# Reading Nanobody Mutations Against an Anti-Sigma Factor Antagonist

The target is an anti-sigma factor antagonist from Actinomycetes, and the binder is a nanobody, numbered sequentially along the chain shown.

Target sequence: MPVVVIGGEIDTSNDAEISRVIGAQLEPRMPLVVVDLRKVRFLGSAGVRLLLENHLLARSVGTTFIVVADHRVVLRPLEITGLDHIVELHSGFPELVDHSSP

Starting nanobody, the first working design: QVQLVESGGGLVQAGGSLRLSCAASESLSSLITVGWFRQAPGPEREFVATINTRNGRTYYRNSVKGRFTISRDNAKNTVYLQMNNMKPEDTAVYYCAASLLVFVDDPELYLYWGQGTQVTVSS

Computed backbone of the complex, before any changes:
Amino acid sequence: MPVVVIGGEIDTSNDAEISRVIGAQLEPRMPLVVVDLRKVRFLGSAGVRLLLENHLLARSVGTTFIVVADHRVVLRPLEITGLDHIVELHSGFPELVDHSSP
Amino acid sequence: QVQLVESGGGLVQAGGSLRLSCAASESLSSLITVGWFRQAPGPEREFVATINTRNGRTYYRNSVKGRFTISRDNAKNTVYLQMNNMKPEDTAVYYCAASLLVFVDDPELYLYWGQGTQVTVSS
Repeated sequence: MPVVVIGGEIDTSNDAEISRVIGAQLEPRMPLVVVDLRKVRFLGSAGVRLLLENHLLARSVGTTFIVVADHRVVLRPLEITGLDHIVELHSGFPELVDHSSP
Repeated sequence: QVQLVESGGGLVQAGGSLRLSCAASESLSSLITVGWFRQAPGPEREFVATINTRNGRTYYRNSVKGRFTISRDNAKNTVYLQMNNMKPEDTAVYYCAASLLVFVDDPELYLYWGQGTQVTVSS
């Protein structure tokens, strides 16, 4: 189960590089990719966009795309834009184990 | 994979009217937000109008409110911008944009963009 852990600030200064890292995990067409944002301290509009773009890419190759977040600095931008209704969002890894079972 | 194609741009006299069309390659119901932006000379794309495809709610930049009307035709997968009482400051390249997010004025959150259509308002 590939897990991409991101920390710090996500904005236009690093969004392209973050997208390339996530995209590399989607290239092998794994059944599940997890992006862990629990160490992120700021999620700007560029960050919301890159999550949506990679969600769409994952759907196109048949990969389940899951975002892990538990802090308001990430959760609030997701709620405001409605992205929390599009991506599969979890507060931690114990919930992800249940999703990996048939 | 969503393609947006603008049409209807051109030259118009001040005080005149012009209607832009944005044809989408997919059903409008599969998009959440469709809107219009414009770019005069300079780097910034300026928000003009948006429509929520689920509930039909519209939002306008203050400078065009009352003069411009955004609308949709679901049967034709097309969004329109009716521009009335046009002014020289409306001169710009107009872009249609779409997102799967609920959003209004931040171009960064729009994923799909048309190629643009030139609108020129002469005095």

Every structure here, and every gain, loss or tie, is a computed estimate rather than a laboratory measurement.

## 1. F103G

Q: What happens when F103, in the nanobody's CDR3 loop, becomes glycine?

A: The mutant is expected to be a much stronger binder, and it becomes the working design. The starting nanobody has no trustworthy modelled placement on the target, so F103 has no contacts to compare. In the mutant, G103 itself has no lasting contact with the target. The gain therefore isn't explained by a new contact at this position; perhaps losing a bulky aromatic side chain lets the rest of CDR3 settle.

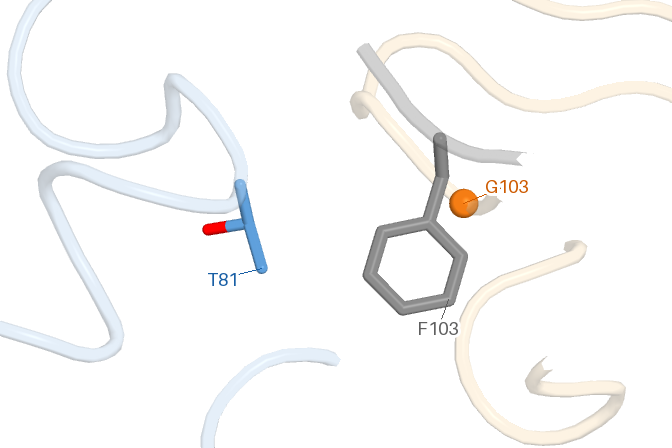
Close-up of F103G near target residue T81, with the old side chain gray, the new one orange and the target's residue blue. Throughout, dashed lines are the polar contacts of just the one model drawn; the discussion ignores those that don't recur across predictions.

## 2. L100W, L101W, D106N and Y110W

Q: How does the working design respond to four CDR3 mutations at once: L100W, L101W, D106N and Y110W?

A: It is expected to be a much weaker binder, so the working design stays as it was. There, L100 sits against the target's L52 and L56, L101 covers L52, T81 and L83, D106 hydrogen-bonds to S45, and Y110 only grazes R49. The mutant's placement can't be trusted, so none of these contacts can be counted on. Three bulky tryptophans may crowd the loop, but the mutations aren't separated here.

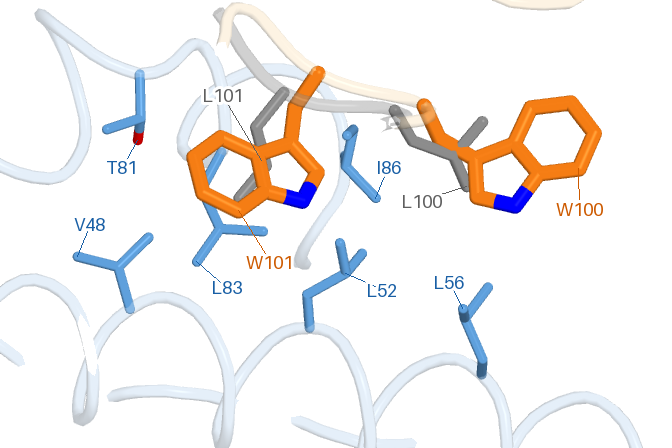
Close-up of L100W and L101W, laid onto the earlier design's pose, with target residues V48, L52, L56, T81, L83 and I86.

## 3. Y110D

Q: What if only Y110, also in CDR3, changes, this time to aspartate?

A: A much weaker binder is expected, and the mutation is not kept. Y110 makes only slight contact with the target's R49, yet replacing it alone leaves the model without a dependable placement. That small contact doesn't account for so large a loss. One possibility is that a charged side chain in place of an aromatic one disturbs CDR3 itself.

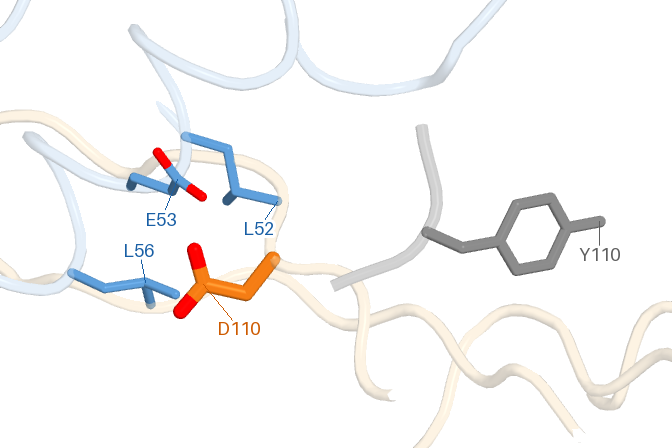
Close-up of Y110D, laid onto the earlier design's pose, with target residues L52, E53 and L56.

## 4. V102Y and E108Q

Q: Two CDR3 positions change together, V102Y and E108Q. Where does that leave the nanobody?

A: This mutant is expected to be a stronger binder, and it is the new working design. Residue 102 keeps its backbone-to-backbone hydrogen bond with the target's T81, while the tyrosine side chain reaches G82 as well as T81. At 108, glutamate touched S45 but lay near D15, another negative charge. Glutamine removes that likely repulsion, hydrogen-bonds through its side chain to the backbone of A46, and has a backbone hydrogen bond to R49. The two contributions can't be told apart.

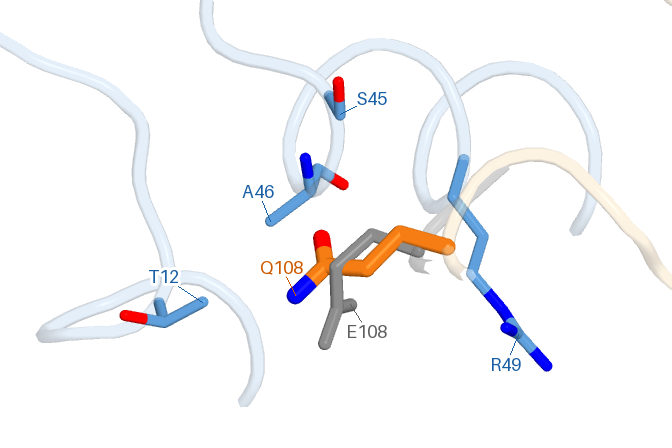
Close-up of E108Q with target residues T12, S45, A46 and R49.

## 5. Y102I and L111F

Q: Can Y102 become isoleucine while L111, further along CDR3, becomes phenylalanine?

A: The pair is expected to make a much weaker binder, so both mutations are dropped. I102 keeps the backbone pairing with the target's T81 and still touches that residue, but loses G82. F111 trades L111's contact with L52 for contacts with E53 and L56. These shifts look modest beside the size of the loss, and nothing shows which mutation matters more.

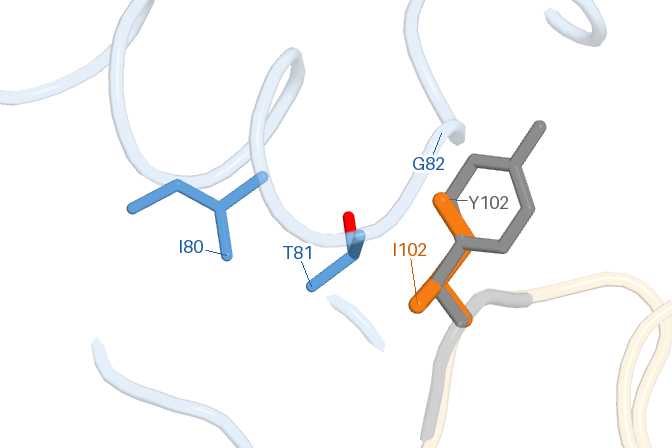
Close-up of Y102I with target residues I80, T81 and G82.

## 6. Y102N and L109S

Q: What do two smaller, polar CDR3 side chains do, in Y102N and L109S?

A: Much weaker binding is expected, and the working design stands. In it, Y102 contacts the target's T81 and G82, while L109 nestles against S45, V48 and T81. No reliable placement remains for the mutant. Serine is too small and polar to replace leucine's greasy contact, which may contribute, though Y102N could matter as much.

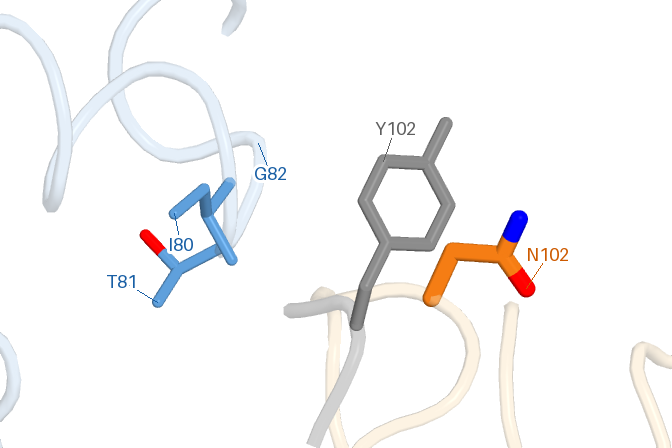
Close-up of Y102N, laid onto the earlier design's pose, with target residues I80, T81 and G82.

## 7. D106E and L111W

Q: Suppose D106 becomes glutamate, keeping its charge, while L111 becomes tryptophan. What follows?

A: The result is expected to be a much weaker binder, and neither mutation is carried forward. D106 hydrogen-bonds to the target's S45 and L111 rests on L52; neither contact can be confirmed in the mutant, whose placement is uncertain. Both new side chains are larger, so poor fit is a reasonable suspicion, but not one that can be assigned to either position.

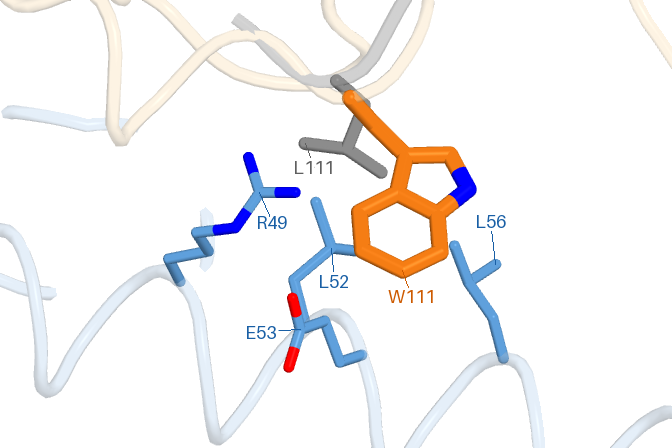
Close-up of L111W with target residues R49, L52, E53 and L56.

## 8. V104G

Q: What does V104, in the middle of CDR3, contribute if it is trimmed to glycine?

A: Very little, it seems: the mutant is expected to bind about as well, and the working design is left unchanged. Neither V104 nor G104 has a lasting contact with the target, which fits the neutral result. Q108 loses its side-chain hydrogen bond to the backbone of A46, so that bond doesn't appear decisive.

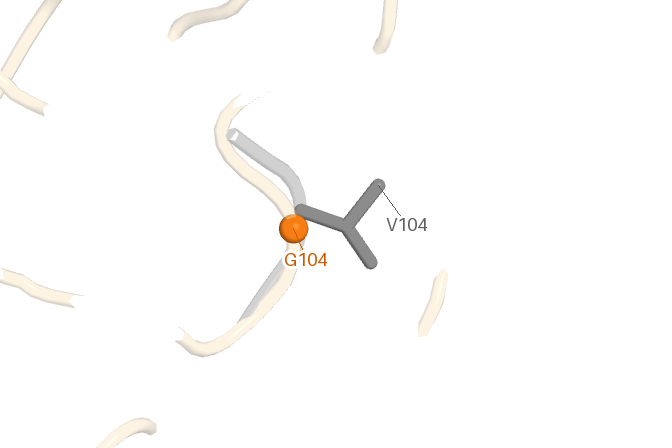
Close-up of V104G, with no target residue close enough to be drawn.

## 9. L100Q, Y110N, L111A and Y112E

Q: Four CDR3 mutations arrive together: L100Q, Y110N, L111A and Y112E. How does the nanobody fare?

A: It is expected to be a much weaker binder, so the working design remains in place. L100 covers the target's L52 and L56, L111 also meets L52, and Y110 and Y112 lightly touch R49 and L56. The mutant has no placement worth trusting. Together the mutations strip away greasy and aromatic surface, a plausible cause of the loss, but no single one can be blamed.

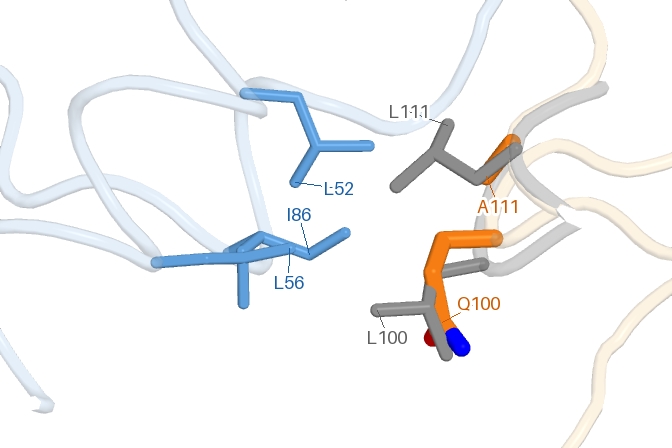
Close-up of L100Q and L111A, laid onto the earlier design's pose, with target residues L52, L56 and I86.

## 10. L101M, Y102W, P107Y and Y110W

Q: Would CDR3 accept L101M, Y102W, P107Y and Y110W in one step?

A: The prediction is a much weaker binder, and all four mutations are set aside. L101 meets the target's L52, T81 and L83, and Y102 meets T81 and G82, while P107 and Y110 each graze R49. The mutant's contacts can't be read with confidence. Three large aromatic replacements may strain the loop, though the combination hides each mutation's share.

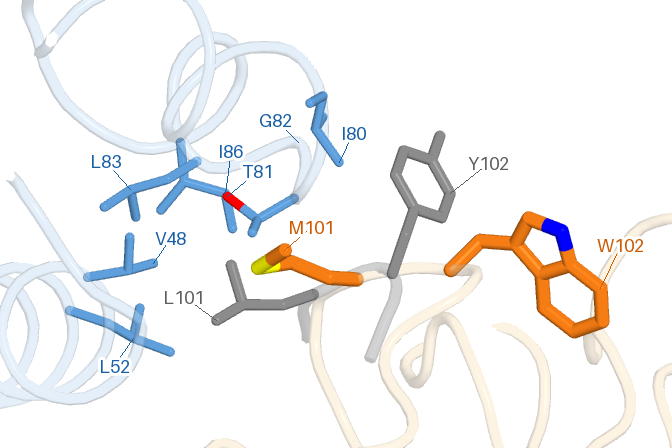
Close-up of L101M and Y102W, laid onto the earlier design's pose, with target residues V48, L52, I80, T81, G82, L83 and I86.

## 11. L109F and Y112S

Q: What if L109 gains an aromatic ring as phenylalanine, while Y112 loses its own as serine?

A: This CDR3 pair is expected to be a much weaker binder, and the working design is retained. L109 sits against the target's S45, V48 and T81, whereas Y112 makes only a light contact with L56. The mutant lacks a dependable placement, so the contacts can't say whether the larger residue at 109 or the smaller one at 112 does the harm.

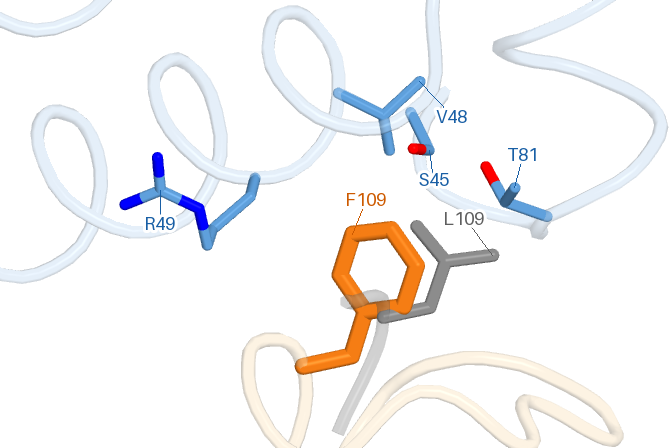
Close-up of L109F with target residues S45, V48, R49 and T81.

## 12. I32N, S99T, V104G and L111I

Q: I32N in CDR1 joins S99T, V104G and L111I in CDR3. What does this set do?

A: It is expected to be a stronger binder, and all four mutations enter the working design. I111 touches the target's R49 and E53 as well as L52, T99 brushes L52, and L101 adds V48. Q108 loses its side-chain bond to the backbone of A46. Residues 32 and 104 have no lasting contact before or after, and V104G alone was neutral. The broader contact at 111 may help, but the gain can't be assigned to it.

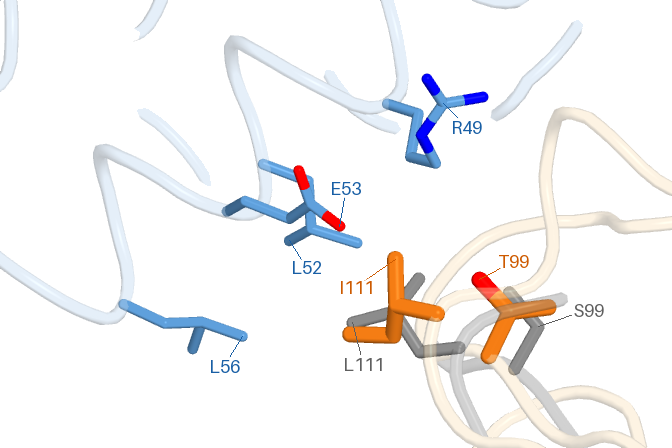
Close-up of S99T and L111I with target residues R49, L52, E53 and L56.

## 13. L100G and Y110F

Q: How much changes when L100 loses its side chain as glycine and Y110 becomes phenylalanine?

A: A great deal: the mutant is expected to be a much weaker binder and is not adopted. L100's firm contact with the target's L52 and L56 shrinks to a light touch on L52 and I86. F110 still grazes R49, as Y110 did. Lost greasy surface at 100 is the likelier reason, although the mutations were not tried separately.

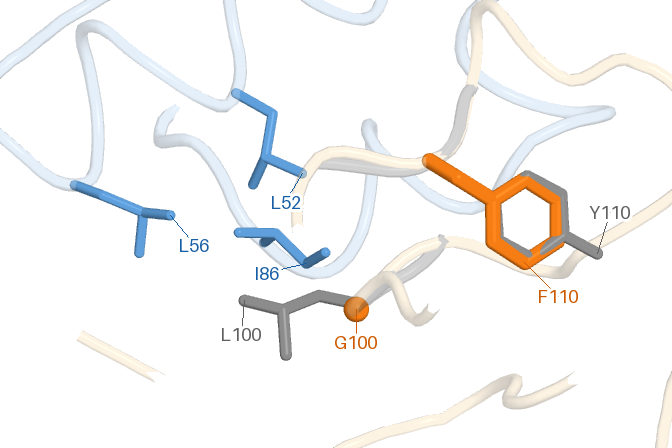
Close-up of L100G and Y110F with target residues L52, L56 and I86.

## 14. L101K

Q: What does a single positive charge do at CDR3 position 101, in L101K?

A: It is expected to give a much weaker binder, so leucine stays. L101 lies against the target's V48, L52, T81 and L83, a mostly greasy setting. With lysine, no convincing placement is found. A charged side chain probably suits these neighbours poorly, and here no other mutation shares the blame.

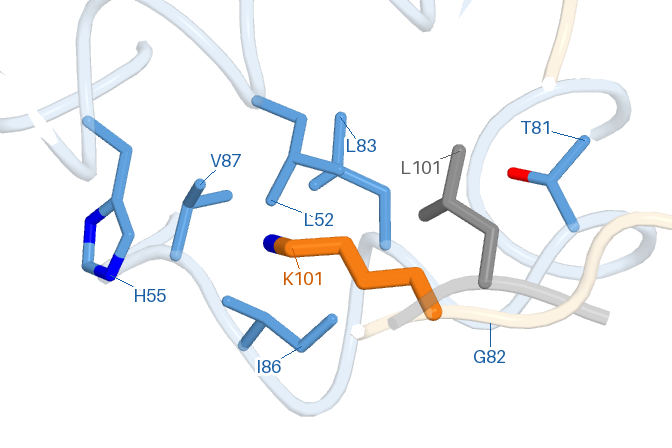
Close-up of L101K, laid onto the earlier design's pose, with target residues L52, H55, T81, G82, L83, I86 and V87.

## 15. L100F and L109F

Q: Can phenylalanine stand in for leucine at both 100 and 109 in CDR3?

A: Not according to the prediction: a much weaker binder is expected, and the working design persists. F109 keeps contact with the target's S45, V48 and T81, but F100 keeps L56 and loses L52. Nearby, L101 loses V48, and I111 loses R49 and E53. The larger rings may push neighbours out of place, though which ring does so is unresolved.

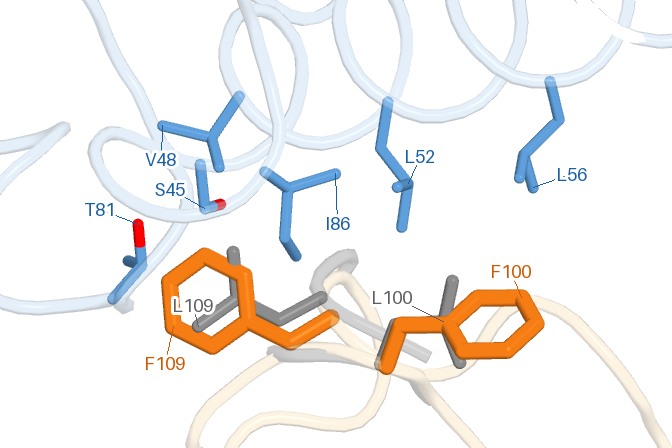
Close-up of L100F and L109F with target residues S45, V48, L52, L56, T81 and I86.

## 16. L101E and Q108K

Q: What follows from placing opposite charges in CDR3, with L101E and Q108K?

A: The mutant is expected to be a much weaker binder, and neither mutation is kept. In the working design, L101 covers the target's V48, L52, T81 and L83, while Q108 touches S45 and hydrogen-bonds to R49 through both backbone and side chain. The mutant sits differently on the target, and neither new residue has a lasting contact. Glutamate's charge is a poor match for L101's greasy surroundings, but Q108K may also contribute.

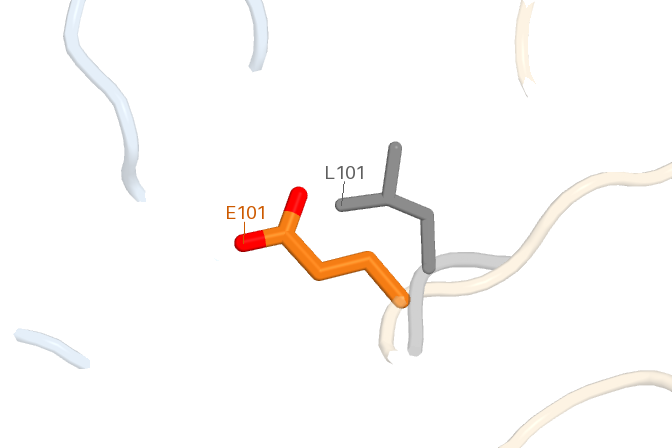
Close-up of L101E, with the old binder laid onto the new pose and no target residue close enough to be drawn.

## 17. L101I and Q108T

Q: What if the same two CDR3 positions take milder replacements, L101I and Q108T?

A: The mutant is expected to bind about equally well, so the working design isn't replaced. I101 keeps the target's L52, T81 and L83 but loses V48. T108 touches S45 and A46 and keeps the backbone hydrogen bond to R49, without the side-chain one. I111 also loses R49 and E53. Isoleucine's similar size and greasiness may explain why 101 tolerates it.

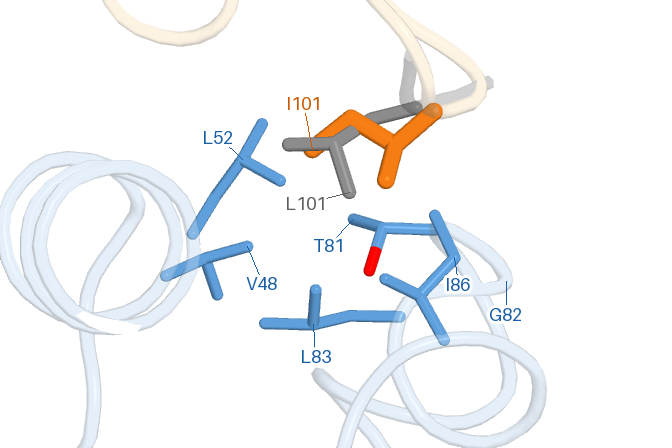
Close-up of L101I with target residues V48, L52, T81, G82, L83 and I86.

## 18. D106H

Q: Does D106, in CDR3, have to be aspartate, or will histidine do?

A: Histidine is expected to make a much weaker binder, and D106 remains. Its hydrogen bond to the target's S45 disappears, H106 finds no lasting contact, and Q108 loses its backbone hydrogen bond to R49. As this is a single mutation, the loss belongs to it; histidine's different size and charge probably fail to replace aspartate here.

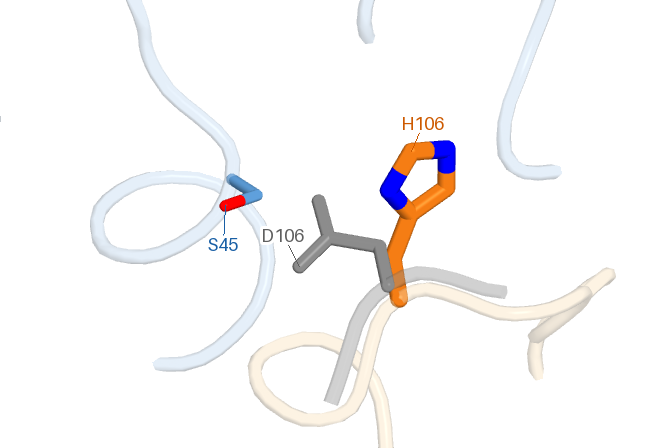
Close-up of D106H with target residue S45.

## What this target wants from a binder

The overall best is the working design set by I32N, S99T, V104G and L111I, which also carries F103G, V102Y and E108Q. It is expected to be a much stronger binder than the starting nanobody.

Final nanobody: QVQLVESGGGLVQAGGSLRLSCAASESLSSLNTVGWFRQAPGPEREFVATINTRNGRTYYRNSVKGRFTISRDNAKNTVYLQMNNMKPEDTAVYYCAATLLYGGDDPQLYIYWGQGTQVTVSS

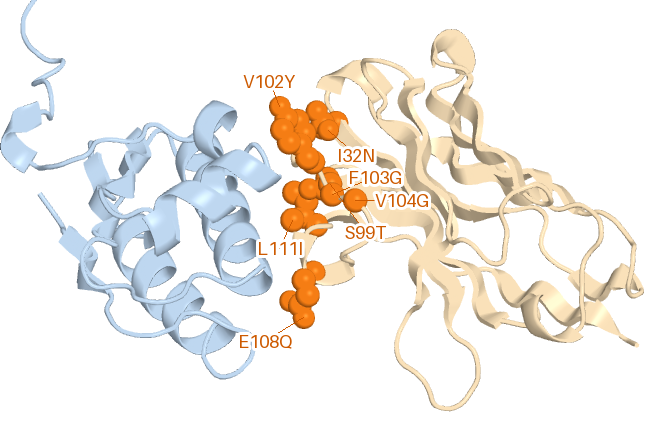
The whole final complex, with the target pale blue, the binder pale orange and side chains that differ from the start shown as orange spheres.

The predictions favor a greasy CDR3 surface against the target's V48, L52, L56, T81 and L83. Position 101 needs an uncharged, greasy side chain: lysine alone fails, while isoleucine is tolerated alongside Q108T. Leucine is the best choice seen at 100 and 109, though every alternative there came with other mutations. At 111, leucine and isoleucine both appear in working designs, while phenylalanine, tryptophan and alanine appear only in weaker combinations.

Around this surface, aspartate at 106 is favored for its bond to S45, and the histidine result supports it directly. Tyrosine at 102 reaches T81 and G82, and an uncharged residue at 108 can keep the backbone bond to R49; both lessons rest on combined mutations. Tyrosine at 110 is worth keeping despite its slight contact, since aspartate alone is costly. Glycine suits 103 and is harmless at 104. The main things to avoid are charge at 101 and bulky aromatic replacements among the CDR3 leucines, the latter with less certainty.